Student: Which surface of the target, a NIPSNAP family protein from Pseudomonadota, does this nanobody cover?

Target: MSAAGARRHLRWRASLGVRCRRRGSPPWRSEIGELGRIVVLRGFEHADELQQERRRALMSDGPFNIGGHDVGITMESHALFPFLREITPMKLGRFYELRRYWLKPAGLAPTIAAWKEAVGPAEAYTSHLVANMYAIDGPPRITHIWGFASLEERMTLRARHYAEGLWPPKGGPQQIEQATSTICLPEAWSPLC

Starting binder: QVQLVETGGGLVQAGGSLRLSCAASGNIFSILMMGWYRQAPGKQRELVAAIESDGIADYADSVQGRFTISRDNAKNAVYLQMNSLTPEDTAVYFCNAIISSRSDPDKYGQYWGQGTQVTVSS

Modelled complex:
């Protein structure tokens, strides 16, 4: 399917700034010295723009003006799932959840297919989705971001959709080797605030 | 023919602790989510805590920090450790699970236990 003939490219250029803390996953030992993290999501219309910005950030000694004390910066390049709505700056709540799934070898295509079938029927839950995207390098993995008014709202929506057979995407859980969930609060300058 | 059996309810003084247990048995292929709901007299049933197959746990605001849900996948069991109990925690507690059978591993159904009474006296 041609993206040029059917859909606009991602046009969101504003940084999504959130302060995040890792949620524990049983059975898990506590990490010692865990630091707070800021996650920034930026969209680019063309691959050249992404590559230029990635190079700029790598060559800079302060690429995001976030202070010198927290110098552990990681950058990842992702592509959006092709059937999801364009990401727009909008407030979806007070809390944001960042979920990361590392998938089995060859798990990405079945995962994308499972999401394609599930997103529409689960609209009452997936209306809270900011984005789902997959890494274009390294191990197969996806990152999806959700917004909620409260963590209790998140729990209730997920449990309800599980109970109704609407979520998770059928066949999706079978592709997951490892998953994490991180709860984030938007920075004051974020369009998600 | 999936069955959930709860144990561990009872009477306890305020500030005390109880541990609820729930075990699933029968024709089980996988359990995606297990959790606990509660229902006080005259109120609607509410979700208290849930834990997914990968161990990610969530809690209602009213019990966050006091209750801990945990899961033993080998035993198909879920536990709810309830600490610092108050009279507002008095309710029938129901085990809930989302389970697929071996005959249709991709279709999930919801299952409930019969409930166990928890009473917290002042």
């Amino acid at each position: 399917m041609s993206a040029a003939g059917a859909r606009r490219h991602l046009r969101w250029r504003a940084s999504l700034g959130v302060r995040c803390r890792r949620r524990g996953s049983p059975p898990w030992r506590s990490e010692i010295g865990e630091l707070g993290r800021i996650v920034v999501l930026r969209g680019f219309e063309h691959a050249d723009e992404l590559q230029q910005e990635r190079r700029r950030a790598l060559m800079s000694d302060g690429p995001f003006n976030i202070g010198g004390h927290d110098v552990g910066i990681t950058m990842e390049s992702h592509a959006l799932f092709p059937f999801l709505r364009e990401i727009t700056p909008m407030k979806l709540g007070r809390f944001y959840e960042l979920r990361r799934y590392w998938l089995k070898p060859a798990g990405l295509a079945p995962t994308i297919a499972a999401w394609k079938e599930a997103v529409g029927p689960a609209e009452a839950y997936t209306s809270h989705l900011v984005a789902n995207m997959y890494a274009i390098d390294g191990p197969p993995r996806i990152t999806h971001i959700w917004g909620f008014a409260s963590l209790e709202e998140r729990m209730t929506l997920r449990a309800r959709h599980y109970a109704e057979g609407l979520w998770p995407p059928k066949g999706g859980p079978q592709q997951i080797e490892q998953a994490t969930s991180t709860i984030c609060l938007p920075e004051a300058w974020s369009p998600l605030c | 023919q999936v069955q959930l059996v709860e144990t561990g309810g009872g009477l306890v003084q305020a500030g005390g602790s109880l541990r609820l247990s729930c075990a699933a048995s029968g024709n089980i292929f996988s359990i995606l989510m297990m959790g606990w709901y509660r229902q006080a007299p005259g109120k609607q049933r509410e979700l208290v805590a849930a834990i997914e197959s990968d161990g990610i746990a969530d809690y209602a605001d009213s019990v966050q920090g006091r209750f801990t849900i945990s899961r033993d996948n080998a035993k198909n069991a879920v536990y709810l450790q309830m600490n610092s109990l108050t009279p507002e925690d008095t309710a029938v507690y129901f085990c809930n699970a989302i389970i697929s059978s071996r005959s249709d591993p991709d279709k999930y159904g919801q299952y409930w236990g019969q409930g166990t009474q928890v009473t917290v006296s002042s």

Tutor: Mainly a helix and the neighbouring strands and loop. Every structure and outcome here is computed, with no experimental confirmation. Numbering is sequential along each chain, with no antibody scheme.

Binder L32 and M33 in CDR1 and I98 in CDR3 gather around target Y162. In CDR2, binder E52 and D58 pair with target arginines. Each variant is compared with the parent sequence, meaning the best design so far.

Student: Binder D106, in CDR3, hydrogen-bonds to target Q174. With D to W at position 106, is binding tighter or looser?

Tutor: Much looser in the prediction, and no reliable binding arrangement emerges. The bulky indole may not fit where the small aspartate sits.

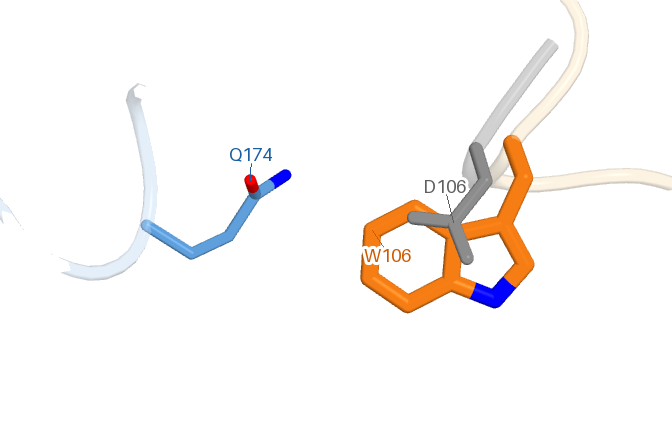
D to W at position 106, with the old side chain gray, the new one orange and target Q174 blue. These views use one predicted model apiece and draw its polar contacts as dashes; the discussion ignores those that don't recur across predictions.

Student: Binder D58 forms salt bridges with target R23 and R154 and touches M155. Tag D to R at position 58 as better, worse or a tie.

Tutor: Far worse, as predicted, with no trustworthy placement. A positive charge between two target arginines probably turns attraction into repulsion.

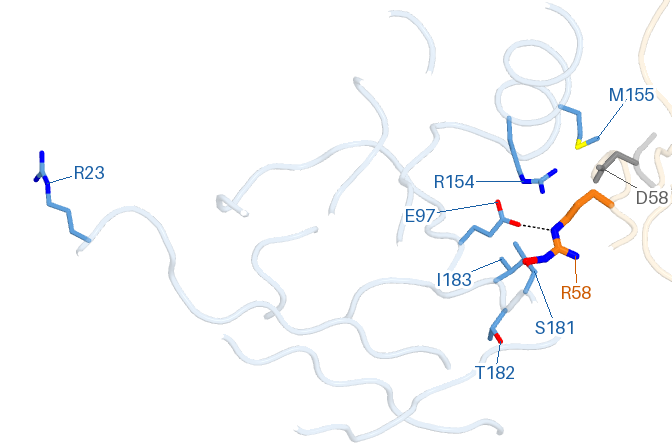
D to R at position 58, with target R23, R154 and M155.

Student: Binder G55, in CDR2, has no steady target contact. Does G to L at position 55 weaken binding?

Tutor: Yes, it is predicted to, and the docking becomes uncertain. Contacts don't explain this, though the loop may need glycine's backbone freedom.

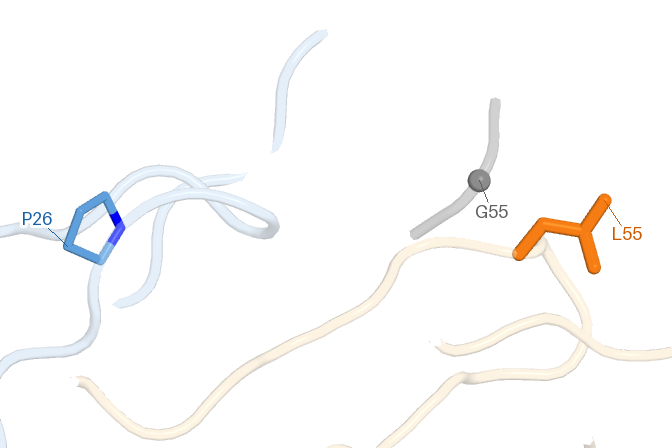
G to L at position 55, with target P26.

Student: Binder S101, in CDR3, also lacks a steady partner. Characterise the effect of S to T at position 101.

Tutor: Unfavourable: predicted binding suffers. The complex is uncertain, and no lost contact accounts for it. Threonine's branching might disturb the loop.

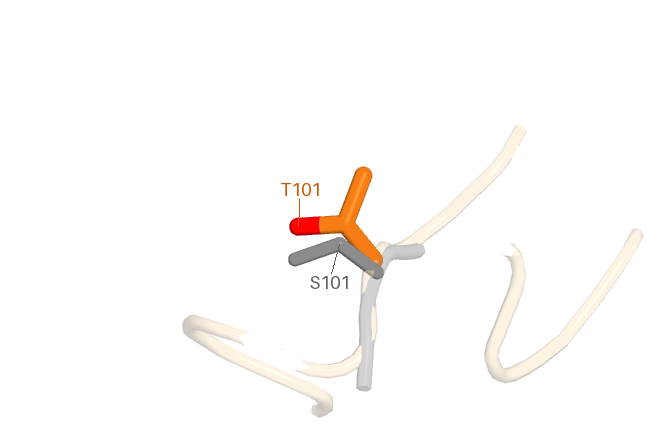
S to T at position 101, with the variant laid onto the parent's pose.

Student: Binder I98 rests against target Y162 and A163. Does I to E at position 98 tighten or loosen binding?

Tutor: It greatly loosens modelled binding, leaving no dependable arrangement. Burying a charge against a ring and a methyl group is probably costly.

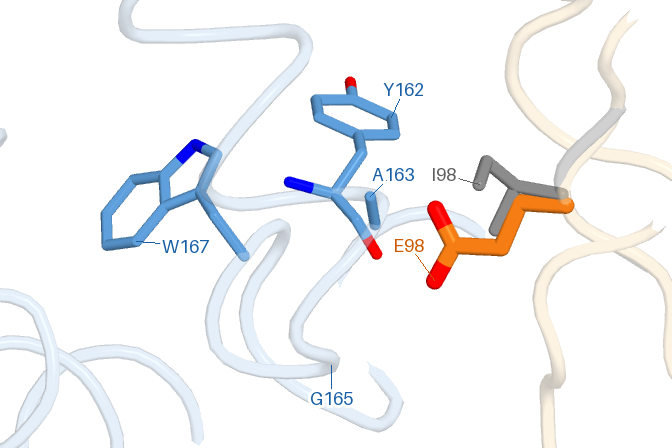
I to E at position 98, laid onto the parent's pose, with target Y162 and A163.

Student: Binder I56, in CDR2, lies against target S181. Is I to E at position 56 better, worse or a tie?

Tutor: Far worse by prediction, and the binder has no clear placement. Glutamate may lose the nonpolar contact while paying to shed its water.

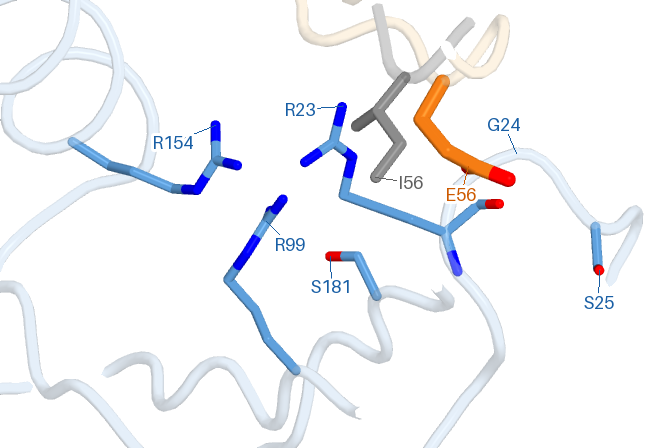
I to E at position 56, with target R23, R99, R154 and S181.

Student: Binder M33 touches target A159 and Y162. Does M to Q at position 33 weaken binding?

Tutor: Yes, predicted binding drops sharply, with no convincing complex. Glutamine is about as long as methionine, so its polarity is the likely problem.

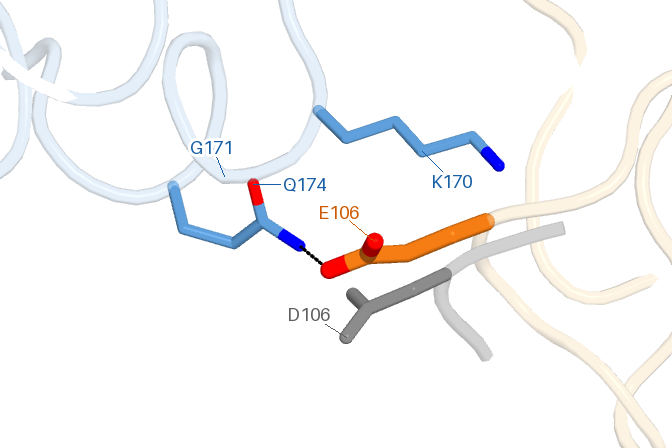
D to E at position 106, with target K170, G171 and Q174.

Student: Before going further with position 33, take binder D106 again, with its hydrogen bond to target Q174. Does the intervening variant, D to E at position 106, weaken binding?

Tutor: Yes, by prediction, though less than tryptophan does, and the docking is unreliable. The charge is unchanged, so the extra length or flexibility may be at fault.

Student: And how would you characterise M to Q at position 33 beside that?

Tutor: More unfavourable in the prediction. An amide needs hydrogen-bond partners, which the methyl of target A159 and the ring of Y162 are unlikely to supply.

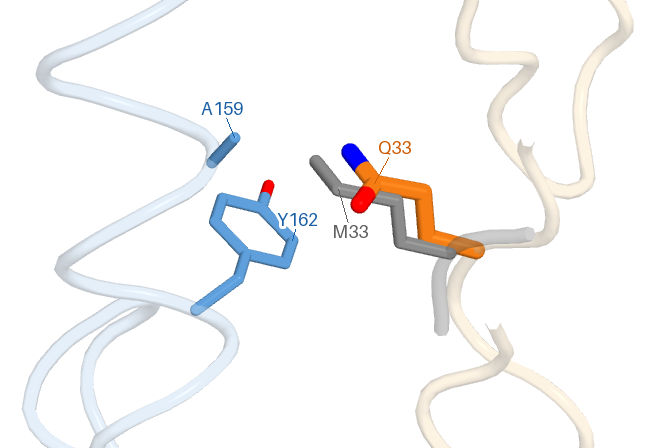
M to Q at position 33, with target A159 and Y162.

Student: Binder L32 sits against target Y162 and P168. Is binding tighter or looser with L to F at position 32?

Tutor: Neither; it is expected to bind about as well, and the parent sequence stays. The binder shifts, its F32 meets target R158 and Y162, and its D58 loses the salt bridge to target R23. Gains and losses may cancel.

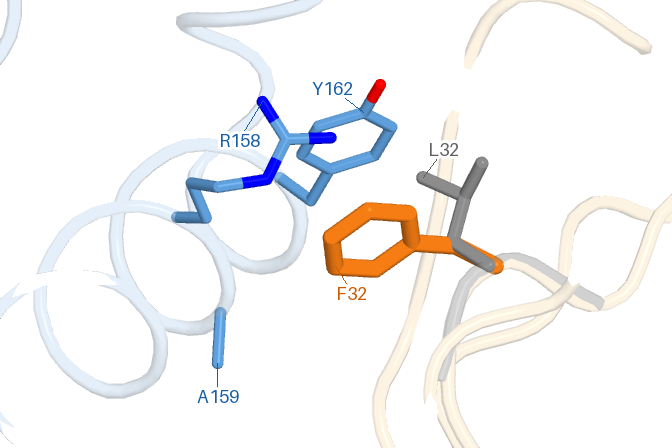
L to F at position 32, with the old binder laid onto the new pose beside target R158, A159 and Y162.

Student: Binder A57, in CDR2, makes a backbone hydrogen bond to target R23. Tag A to N at position 57: better, worse or tie?

Tutor: Worse in the prediction, with no settled placement. Asparagine could make the same backbone bond, so perhaps its larger side chain disturbs the local shape.

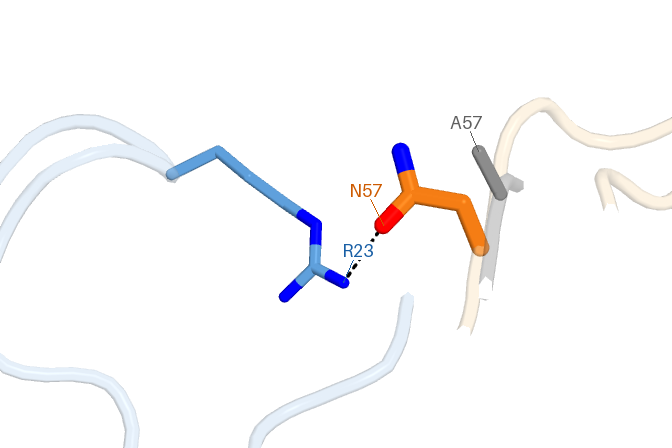
A to N at position 57, with target R23.

Student: Back to binder I56, against target S181. Does I to Y at position 56 weaken binding?

Tutor: Yes, computed binding falls steeply and the arrangement is doubtful. Since glutamate also fares badly, this spot seems to suit a compact nonpolar group.

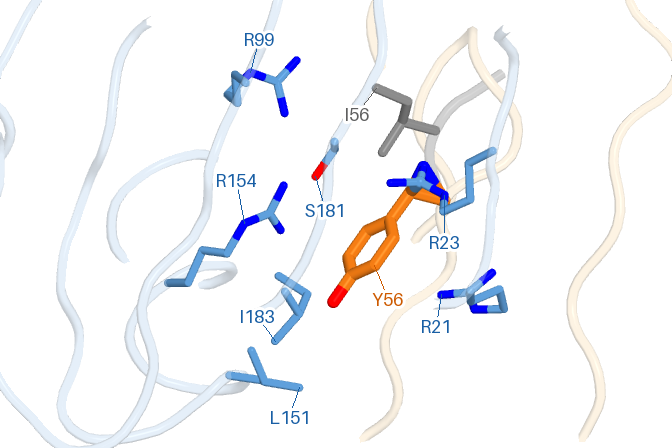
I to Y at position 56, with target R23, R154, S181 and I183.

Student: Characterise M to I at position 33, where the binder's methionine touches target A159 and Y162.

Tutor: Unfavourable: predicted binding suffers, though less than with glutamine, and the docking is unclear. Staying nonpolar seems to help, but methionine's flexible reach probably matters too.

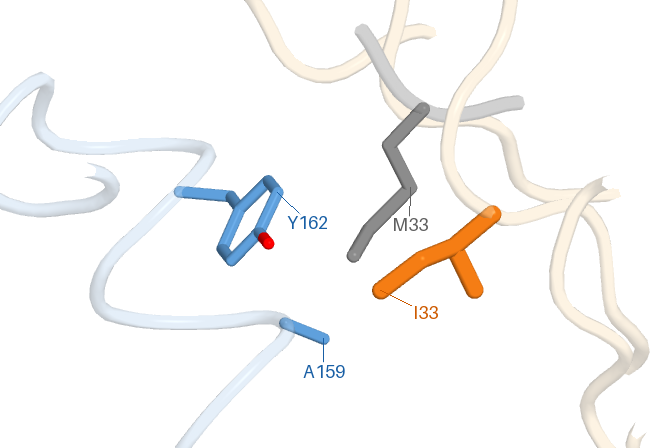
M to I at position 33, with target A159 and Y162.

Student: D to P at position 106 replaces the aspartate bonded to target Q174. Tighter or looser?

Tutor: Much tighter by prediction, so this becomes the parent sequence. Binder P106 rests on target K170. Binder Y108 now touches target G165 and hydrogen-bonds to the backbone of target P168, while binder D54 reaches target A179. Proline may hold CDR3 in a suitable shape, which tryptophan and glutamate would not enforce.

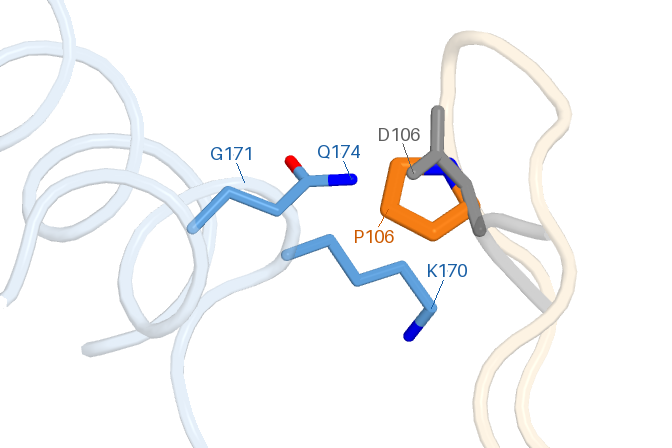
D to P at position 106, with target K170, G171 and Q174.

Student: Binder L32 now touches target Y162, P168 and P173. Is L to V at position 32 better, worse or a tie?

Tutor: Far worse as modelled, with no credible placement. Valine is probably too short to reach surfaces that leucine or phenylalanine can.

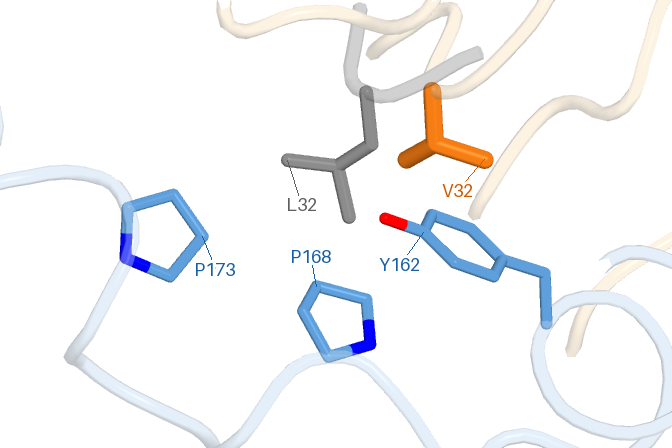
L to V at position 32, with target Y162, P168 and P173.

Student: Binder D58 still pairs with target R23 and R154 and touches M155. Does D to M at position 58 weaken binding?

Tutor: Yes, greatly, in the prediction. The binder shifts, and its M58 lies against target R154 and I183. Binder L47 gains target L151, and binder E52 gains a salt bridge to target R154 and a hydrogen bond to Y162. But binder L32 loses target P168 and P173, and binder D61 loses its backbone bond to target E152. Together with the arginine variant, this suggests that the negative charge anchors the binder.

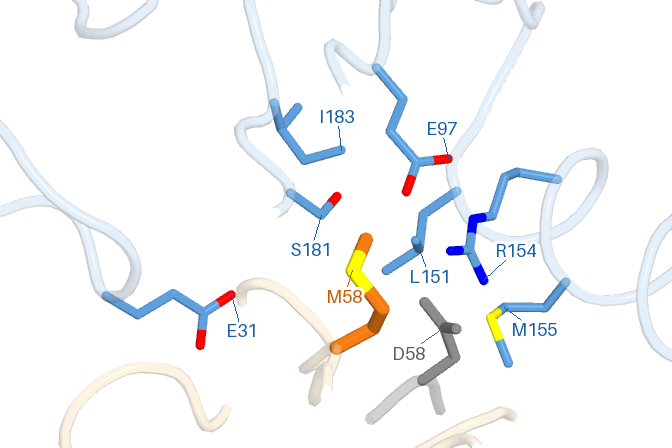
D to M at position 58, with target R154, M155 and I183.

Student: Binder D54, in CDR2, touches target A179. Characterise D to F at position 54.

Tutor: Favourable: predicted binding improves, and the change is kept. Binder F54 spreads over target I176, E177, Q178 and A179, and binder I56 gains target T180. The ring probably covers more surface, and removing a negative charge near target E177 may also help.

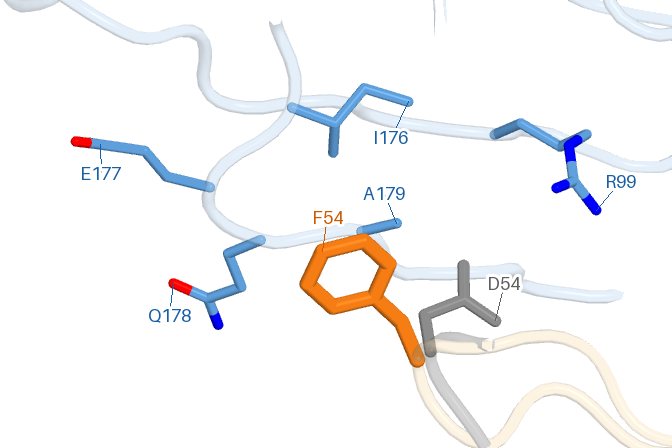
D to F at position 54, with target I176, E177, Q178 and A179.

Student: Which design is best overall?

Tutor: The one carrying D to P at position 106 and D to F at position 54. It is predicted to bind far better than the start, with a confidently modelled interface.

Final binder: QVQLVETGGGLVQAGGSLRLSCAASGNIFSILMMGWYRQAPGKQRELVAAIESFGIADYADSVQGRFTISRDNAKNAVYLQMNSLTPEDTAVYFCNAIISSRSDPPKYGQYWGQGTQVTVSS

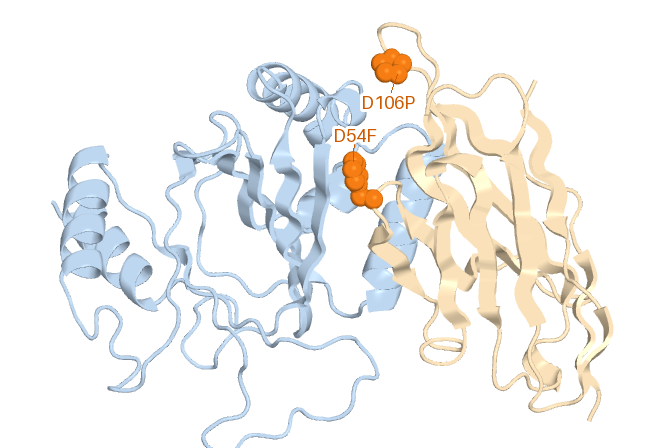
The final complex, with the target pale blue, the binder pale orange and the changed side chains as orange spheres.

Student: What does this target want from a binder?

Tutor: The predictions favour nonpolar side chains around target Y162: leucine at binder position 32, where phenylalanine is tolerated, methionine at 33 and isoleucine at 98. They favour aspartate at 58 facing target R154, isoleucine at 56, an aromatic ring at 54 along target I176 to A179, and proline at 106. Binder E52, paired with target R99 and R158, and binder Y108, on the loop around target P168, also contribute contacts, though no variant changes them.

They argue against polar groups at binder positions 33 and 98, shortening 32 or 33, losing the negative charge at 58, and glutamate or a bulky ring at 56 or 106. They also favour leaving binder G55, A57 and S101 small.